User: The target is a ribonuclease P protein component from Pseudomonadota: MHALRFTKQAKLIKTDEFSSVFNFRKRIFAQFLAVHYQPNALARPRLGLVVGKKTAKSAVHRNYMRRVLREFFRLHQQSINPLDLVVRVQKKFNKKDFLAVVQEFDSLLKKVNQRTSLNSQQNNTNASPLKGNQPL

The starting design is a 73-residue minibinder: SLGELEELRRRIRRRFEETDRRMLRLMKAQPEVDESVAFRFISFKVRFRMSGSLEVLREFERFVREYERRLRQ

Modelled complex:
């Protein structure tokens, strides 16, 4: 496997990109992390991070948490559906929590992938008489 | 036969799950886990999720055995 890169193209940068994801209102909350997500029209997933001063006062600590989440995303990006992810840290984590956090993020990404695959099939609910189901 | 292939796939998956649980127990017993170890662990999980290959399983089993050996020193 090639060394995975976290390039500029894999980042959400603009405020309206973050707002678009939040306004799509698809999200999952866990212990340390909340993930907001929106399918995109690109051939790749993108990551935005929200790590606020209310969560961790130290800039060094906030940068540590961003590095962990970016590295995790970099390792997973080939397995993620083409969607925009905004990951918010809602409870600070440190080295003792590292294993729990990466396992939590893995679980969240699996759920997001399932929902973005199954949701396109299940969200065809506006098609009457197929409410709630798609033919197999 | 398709039945034999499905059984092989199930055995490979169960071996991966057993190895995954073993690695988790080893790491959780440590006061601190080296980040490179934890990220390599996650990489194996992603690679296996994508391929389900026996080769990835065998590499992962070696990785876990090596980690366990280091802990016993």
């Amino acid at each position: 496997m090639h060394a995975l890169r976290f390039t500029k193209q894999a980042k959400l940068i603009k405020t309206d990109e973050f707002s678009s994801v939040f306004n799509f209102r698809k999200r999952i909350f866990a212990q340390f992390l909340a993930v907001h997500y929106q399918p995109n029209a690109l051939a790749r997933p993108r990551l935005g991070l929200v790590v606020g001063k209310k969560t961790a006062k130290s800039a060094v600590h906030r940068n540590y948490m961003r590095r962990v989440l970016r590295e995790f995303f970099r390792l997973h990006q080939q397995s993620i559906n083409p969607l925009d992810l905004v990951v918010r840290v809602q409870k600070k984590f440190n080295k003792k929590d590292f294993l729990a956090v990466v396992q939590e993020f893995d679980s969240l990404l699996k759920k997001v992938n399932q929902r973005t695959s199954l949701n396109s099939q299940q969200n065809n609910t506006n098609a009457s008489p197929l409410k709630g189901n798609q033919p197999l | 036969s398709l039945g034999e292939l499905e059984e092989l796939r199930r055995r490979i998956r169960r071996r991966f799950e057993e190895t995954d649980r073993r690695m988790l127990r080893l790491m959780k017993a440590q006061p601190e886990v080296d980040e490179s170890v934890a990220f390599r662990f996650i990489s194996f999980k992603v690679r296996f999720r994508m391929s389900g290959s026996l080769e990835v399983l065998r590499e992962f089993e070696r990785f876990v055995r090596e980690y366990e050996r280091r802990l016993r020193q």

How does it sit on the target?

Advisor: All structures and effects here are predicted, and none is measured. The binder's second helix lies along a helical face of the target. Its A38, F39, I42 and V46 cover a patch that includes target F72, L75, H76, F98 and V102, while M50 reaches Q78 and S79. On either side, binder E35 forms a salt bridge with target R67, and binder R49 with target D106. From the first helix, L24 and M27 meet target Q103 and L99.

User: What happens with L24→Q and I42→L?

Advisor: In the parent, the best design so far, L24 rests against target Q103, and I42 against F72 and V102. Predicted binding is weaker, and the variant has no reliable placement. Leucine's different branching may fit poorly, or glutamine may cost nonpolar contact.

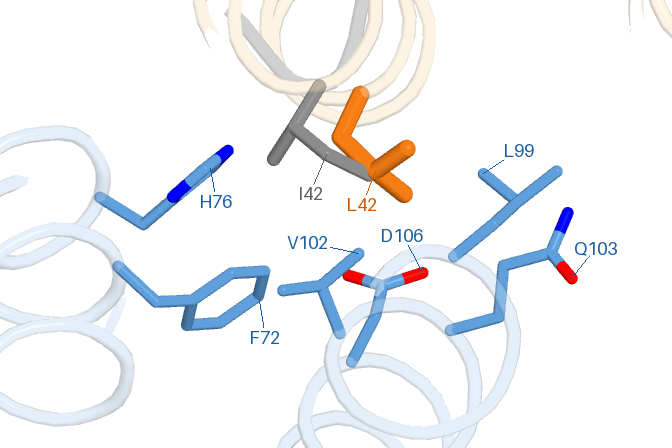
I42→L near target F72, V102 and D106, with the old side chain gray, the new one orange and target residues blue. Throughout, dashed lines are the polar contacts of just the one model drawn; a bond that most other predictions lack is treated as absent in the text.

User: How about L24→H, again beside target Q103, with E32→S in the loop that grazes target K95?

Advisor: Predicted affinity falls sharply, and the binding position becomes uncertain. Histidine is more polar than leucine, and serine removes a negative charge near a lysine; either could contribute.

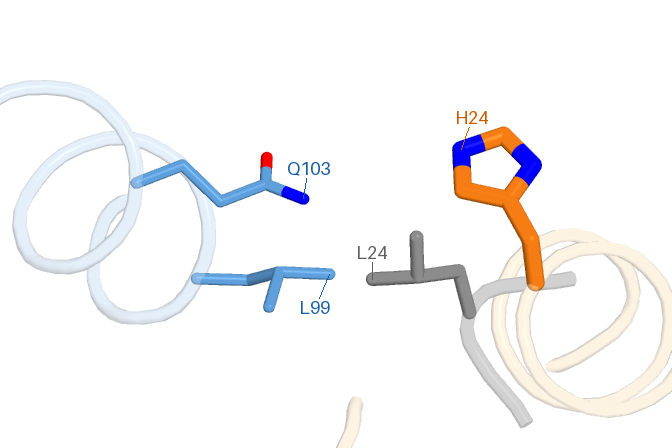
L24→H beside target L99 and Q103.

User: And E32→K with R49→L?

Advisor: E32 skims target K95, while R49 pairs with D106 and lies against the like-charged K110. The mutations are predicted to be very harmful, leaving no dependable pose. Leucine cannot keep the salt bridge, and the new lysine may repel K95.

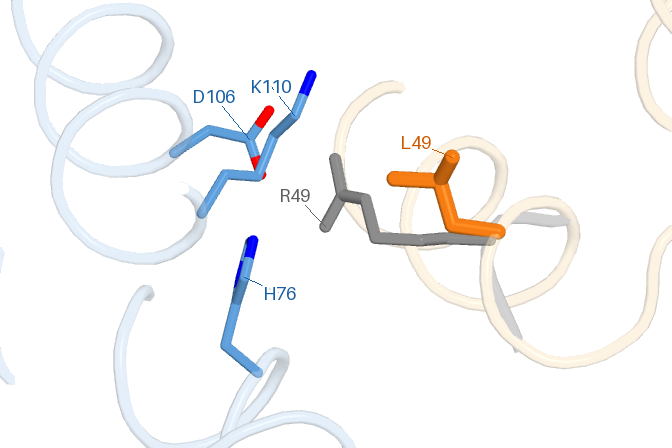
R49→L, overlaid on the parent's pose, near target H76, D106 and K110.

User: What do F41→W and I42→M do?

Advisor: F41 has no consistent target contact, and I42 touches target F72 and V102. Predicted affinity rises, so this variant becomes the parent. W41 reaches target L99, V102 and Q103, while M42 keeps isoleucine's partners and adds H76 and D106. The larger ring and the longer, flexible chain probably cover more surface, though their shares cannot be separated.

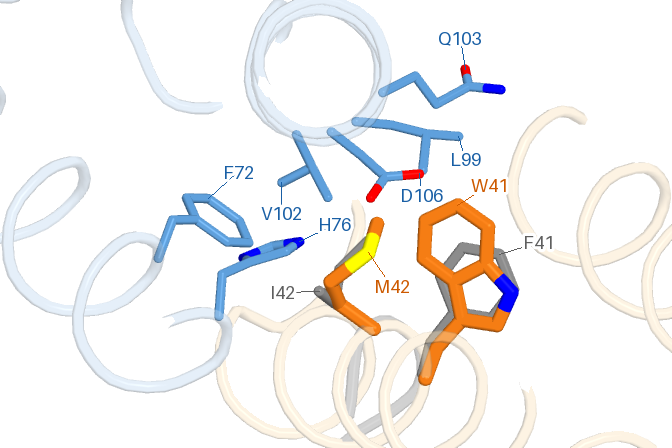
I42→M and F41→W among target F72, H76, L99, V102, Q103 and D106.

User: What about K28→S, F39→L and V46→I together?

Advisor: K28 brushes target L99 and Q103, F39 lies against E71, F72, L75 and F98, and V46 meets H76. Predicted binding is much stronger, and all three mutations carry forward. S28 only grazes L99, L39 keeps F72, L75 and F98, and I46 adds L75. Binder M42 also gains L75, and E35 a hydrogen bond to target Y64. A smaller residue at 39 and a larger one at 46 may let the helix settle more snugly.

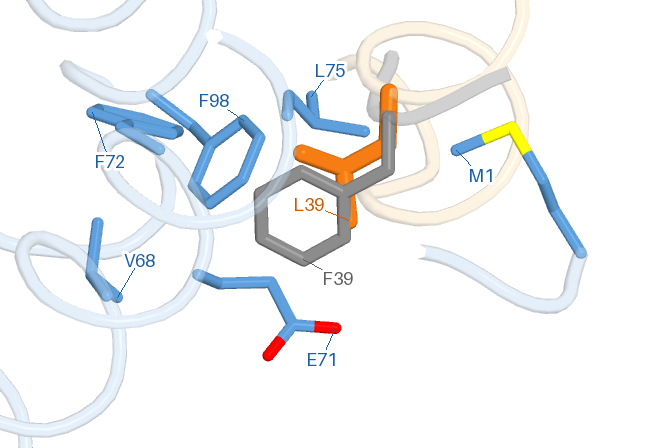
F39→L among target V68, E71, F72, L75 and F98.

User: How does that parent respond to E35→P, L39→R and R49→M?

Advisor: E35 contacts target Y64, R67 and F98, L39 sits in the nonpolar patch, and R49 pairs with D106. Predicted affinity drops steeply, with no convincing docked arrangement. Removing both salt bridges while putting a charge among hydrophobic residues is a likely cause.

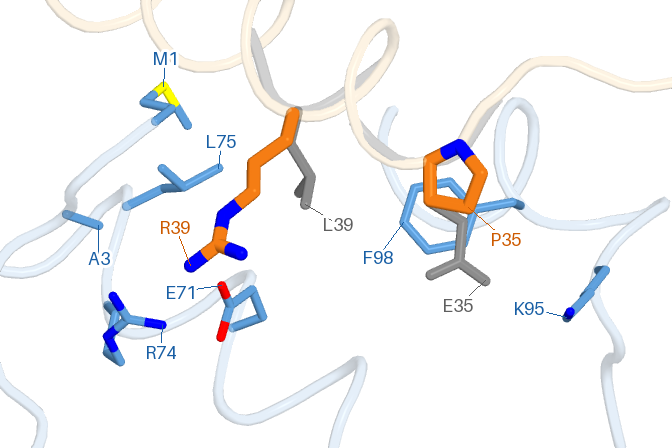
L39→R and E35→P, overlaid on the parent's pose, near target E71, L75, K95 and F98.

User: Suppose S28→K and I46→V restore the earlier residues there.

Advisor: S28 lightly touches target L99, and I46 meets L75 and H76. The reversal is predicted to be very harmful. K28 brushes L99 and Q103 again, V46 keeps only H76, and binder M42 loses L75. So L39 alone does not account for the earlier gain. Coverage of L75 looks important, although position 28 may matter too.

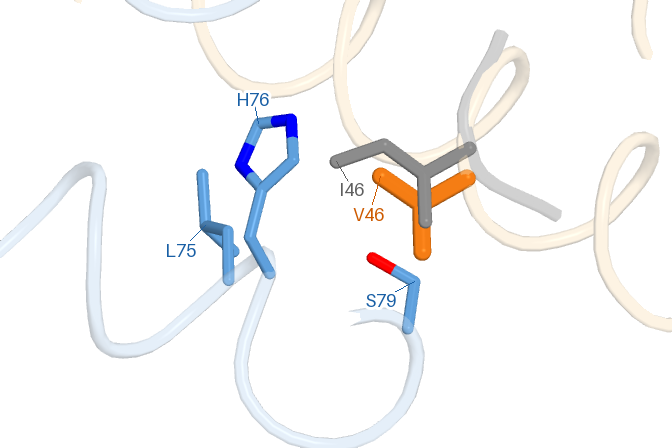
I46→V beside target L75, H76 and S79.

User: What comes of I46→S and M50→Y?

Advisor: I46 covers target L75 and H76, and M50 lies along Q78 and S79. Predicted binding is far weaker, and the pose is unresolved. Serine probably leaves L75 uncovered, while a rigid tyrosine may fit less easily than methionine.

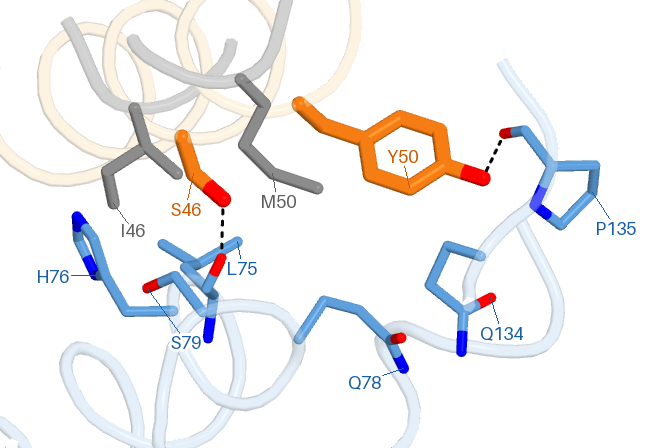
I46→S and M50→Y near target L75, H76, Q78 and S79.

User: And L24→Y with E35→D?

Advisor: L24 now only skims target L99 and Q103, whereas E35 bonds with Y64 and R67. There is a large fall in predicted affinity, and no trustworthy placement. Aspartate keeps the charge but may be too short for those partners; tyrosine's bulk could also interfere.

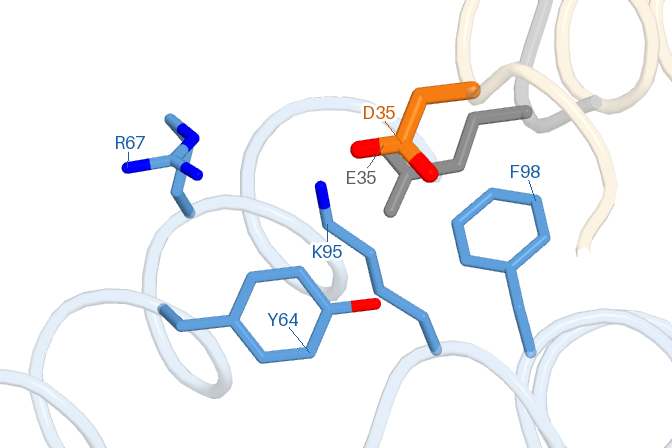
E35→D near target Y64, R67, K95 and F98.

User: How do E35→G and R40→A fare?

Advisor: E35 engages target Y64, R67 and F98, while R40 has no lasting target contact. The pair is predicted to be strongly harmful, and the binder finds no clear position. Glycine is the likelier cause, since it removes those side-chain interactions and tends to loosen helices.

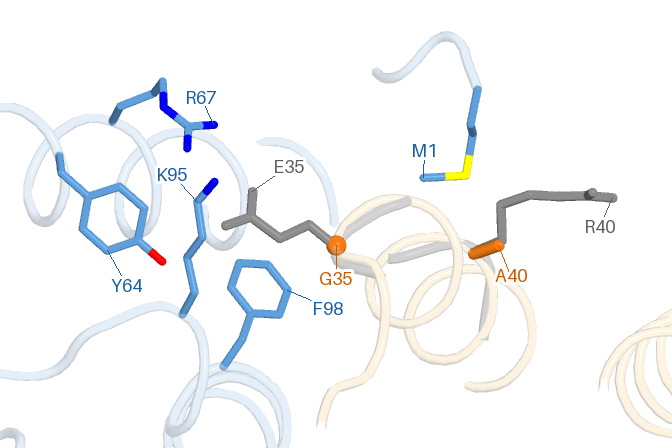
E35→G and R40→A, overlaid on the parent's pose, with target Y64, R67 and F98.

User: What about E32→A and M42→K?

Advisor: In this parent, E32 rests against target K95, and M42 against L75, H76, V102 and D106. Predicted binding weakens greatly, without a reliable pose. Lysine might reach D106, but burying its charge beside L75 and V102 is probably costly. Alanine also gives up any attraction to K95.

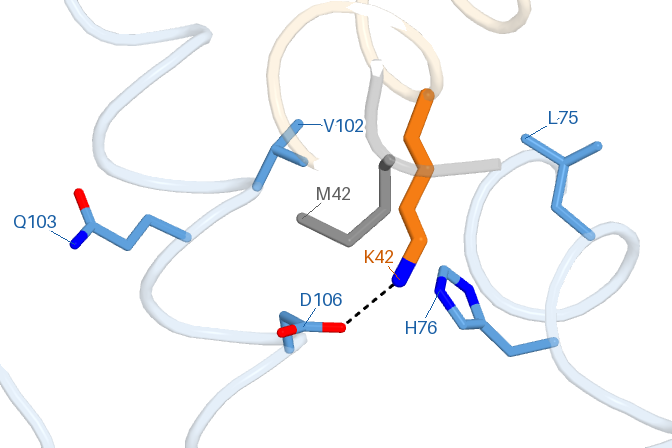
M42→K among target L75, H76, V102, Q103 and D106.

User: Take S28→M, E35→M and W41→L.

Advisor: S28 grazes target L99, E35 bonds with Y64 and R67, and W41 covers L99 and Q103. Predicted affinity falls a long way, and the placement is uncertain. Methionine cannot reproduce glutamate's polar bonds, and leucine offers less surface than tryptophan, so several losses may combine.

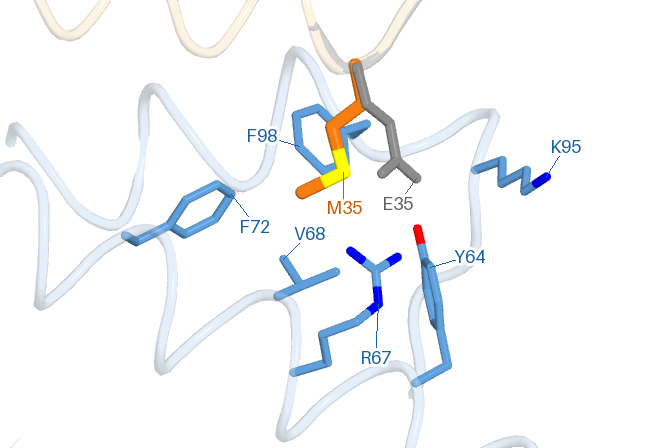
E35→M, overlaid on the parent's pose, near target Y64, R67 and F98.

User: What is the effect of E35→I and R40→Y?

Advisor: E35 holds target Y64 and R67, and R40 has no regular partner on the target. This variant's predicted binding is much weaker, with no well-defined pose. Losing the carboxylate is a plausible reason, though tyrosine's role is not isolated.

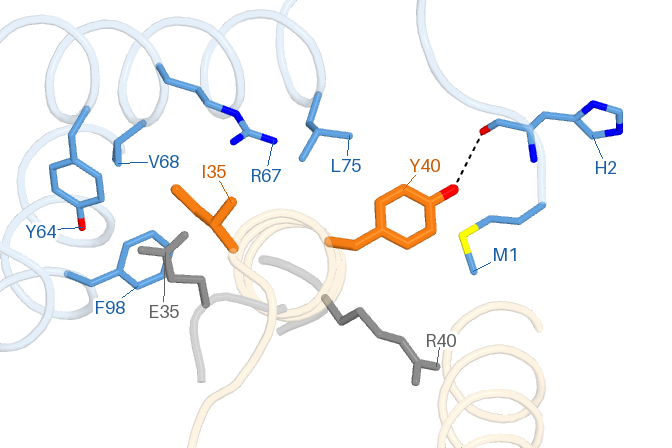
E35→I and R40→Y with target Y64, R67, L75 and F98.

User: And M27→W alongside I46→N?

Advisor: M27 leans on target L99, and I46 on L75 and H76. Together they are predicted to be highly harmful, and no credible complex emerges. Polar asparagine is probably a poor cover for L75, and tryptophan may crowd L99.

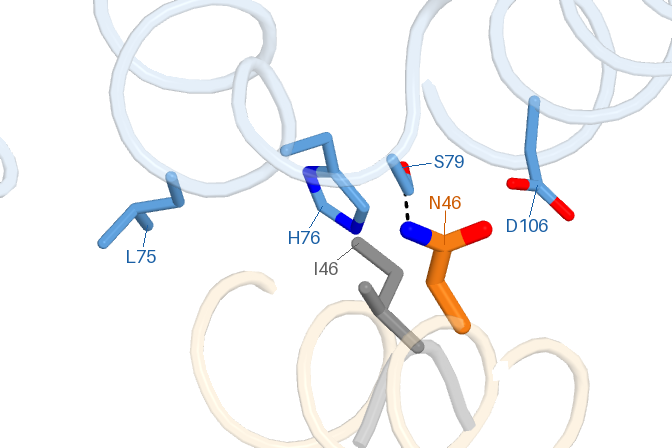
I46→N near target L75, H76, S79 and D106.

User: What happens with E35→P, L39→M and M42→I?

Advisor: E35 meets target Y64, R67 and F98; L39 meets F72, L75 and F98; and M42 meets L75, H76, V102 and D106. Predicted affinity falls markedly. P35 retains only F98, and I42 only V102 and D106, while M39 keeps leucine's partners and adds E71. That addition apparently cannot offset the lost polar bonds and shorter reach at 42.

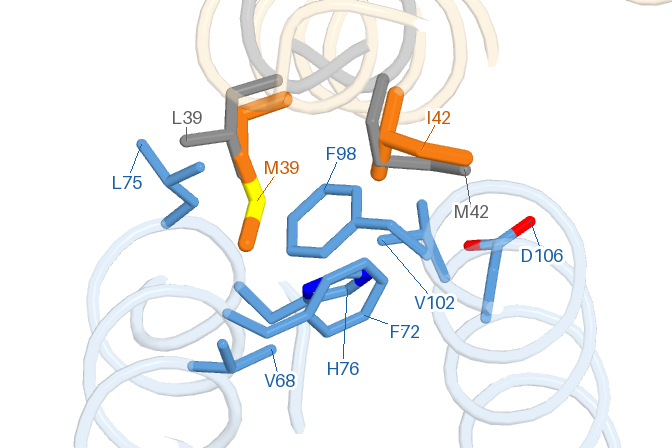
L39→M and M42→I among target F72, L75, H76, F98, V102 and D106.

User: How about W41→Q and I46→L?

Advisor: W41 lies over target L99 and Q103, and I46 over L75 and H76. The variant is predicted to bind far more weakly and lacks a dependable pose. Glutamine gives up the broad aromatic face, and leucine, though the same size as isoleucine, may have the wrong shape for this spot.

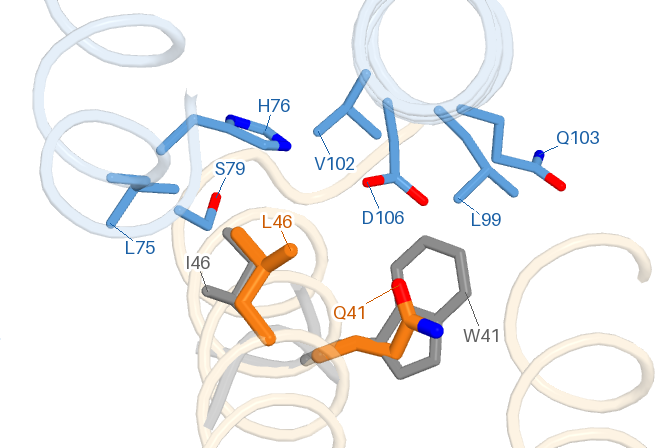
I46→L and W41→Q, overlaid on the parent's pose, near target L75, H76, L99 and Q103.

User: What if L39→F, W41→F and M42→I bring back the starting residues?

Advisor: L39 touches target F72, L75 and F98, W41 touches L99 and Q103, and M42 spans L75, H76, V102 and D106. The drop in predicted affinity is large. F39 regains E71, F41 keeps only L99, and I42 meets F72, V102 and Q103, losing L75, H76 and D106. S28 and I46 are therefore not enough alone, which suggests the central side chains work as a set.

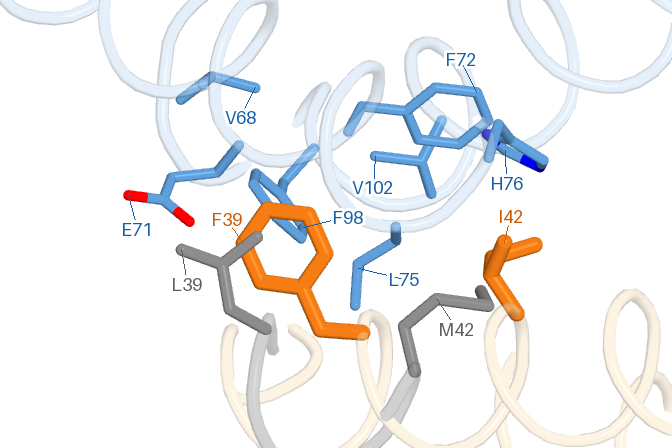
L39→F and M42→I among target E71, F72, L75, H76, F98 and V102.

User: And E35→Y with L39→M?

Advisor: E35 contacts target Y64, R67 and F98, and L39 contacts F72, L75 and F98. These mutations are predicted to be very harmful. Y35 keeps F98 but neither polar bond, while M39 gains E71 and loses F98. An aromatic ring seems a poor substitute for the acid, although methionine may share the blame.

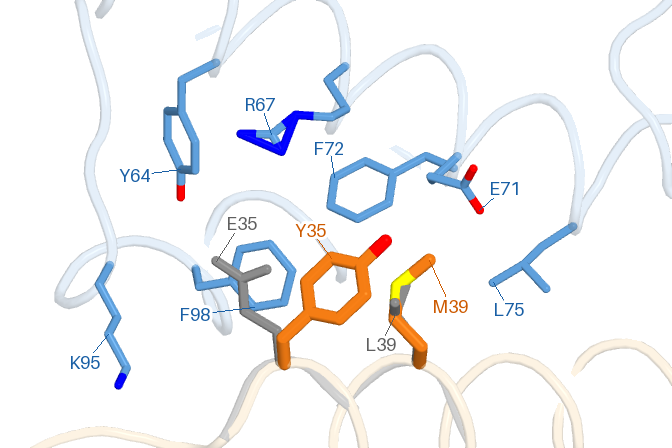
L39→M and E35→Y near target Y64, R67, E71, F72, L75 and F98.

User: Which design is best overall?

Advisor: The one carrying K28→S, F39→L, F41→W, I42→M and V46→I: SLGELEELRRRIRRRFEETDRRMLRLMSAQPEVDESVALRWMSFKIRFRMSGSLEVLREFERFVREYERRLRQ

Its predicted binding is much stronger than the starting design's, and its interface is modelled with confidence.

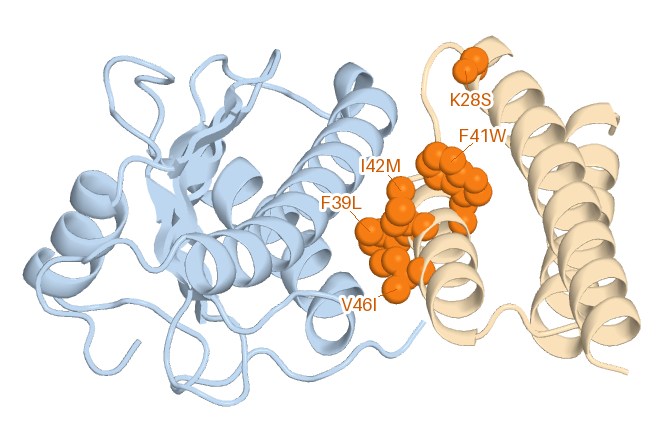
The whole final complex, with the target pale blue, the binder pale orange and side chains that differ from the start as orange spheres.

User: What does this target want from a binder?

Advisor: The predictions favor a helix with a closely fitted hydrophobic center. On the binder, that means leucine at 39 against target F72, L75 and F98, a long uncharged methionine at 42 reaching L75, H76 and V102, and isoleucine at 46 over L75 and H76. A broad tryptophan at 41 covers target L99 and Q103.

Charged partners flank that center: binder E35 for target Y64 and R67, and binder R49 for target D106. Every variant replacing either has much weaker predicted binding. Around them, binder M27 and V33 meet target L99, E32 meets K95, A38 meets F98, and M50 meets Q78 and S79. The best design has a small serine at 28, though its own contribution is unclear.

The predictions argue against charges at 39 or 42, smaller or polar residues at 41 or 46, and even shortening E35 to aspartate. Since every variant combines mutations, these preferences are inferences, firmest where they recur, as at binder positions 35 and 46.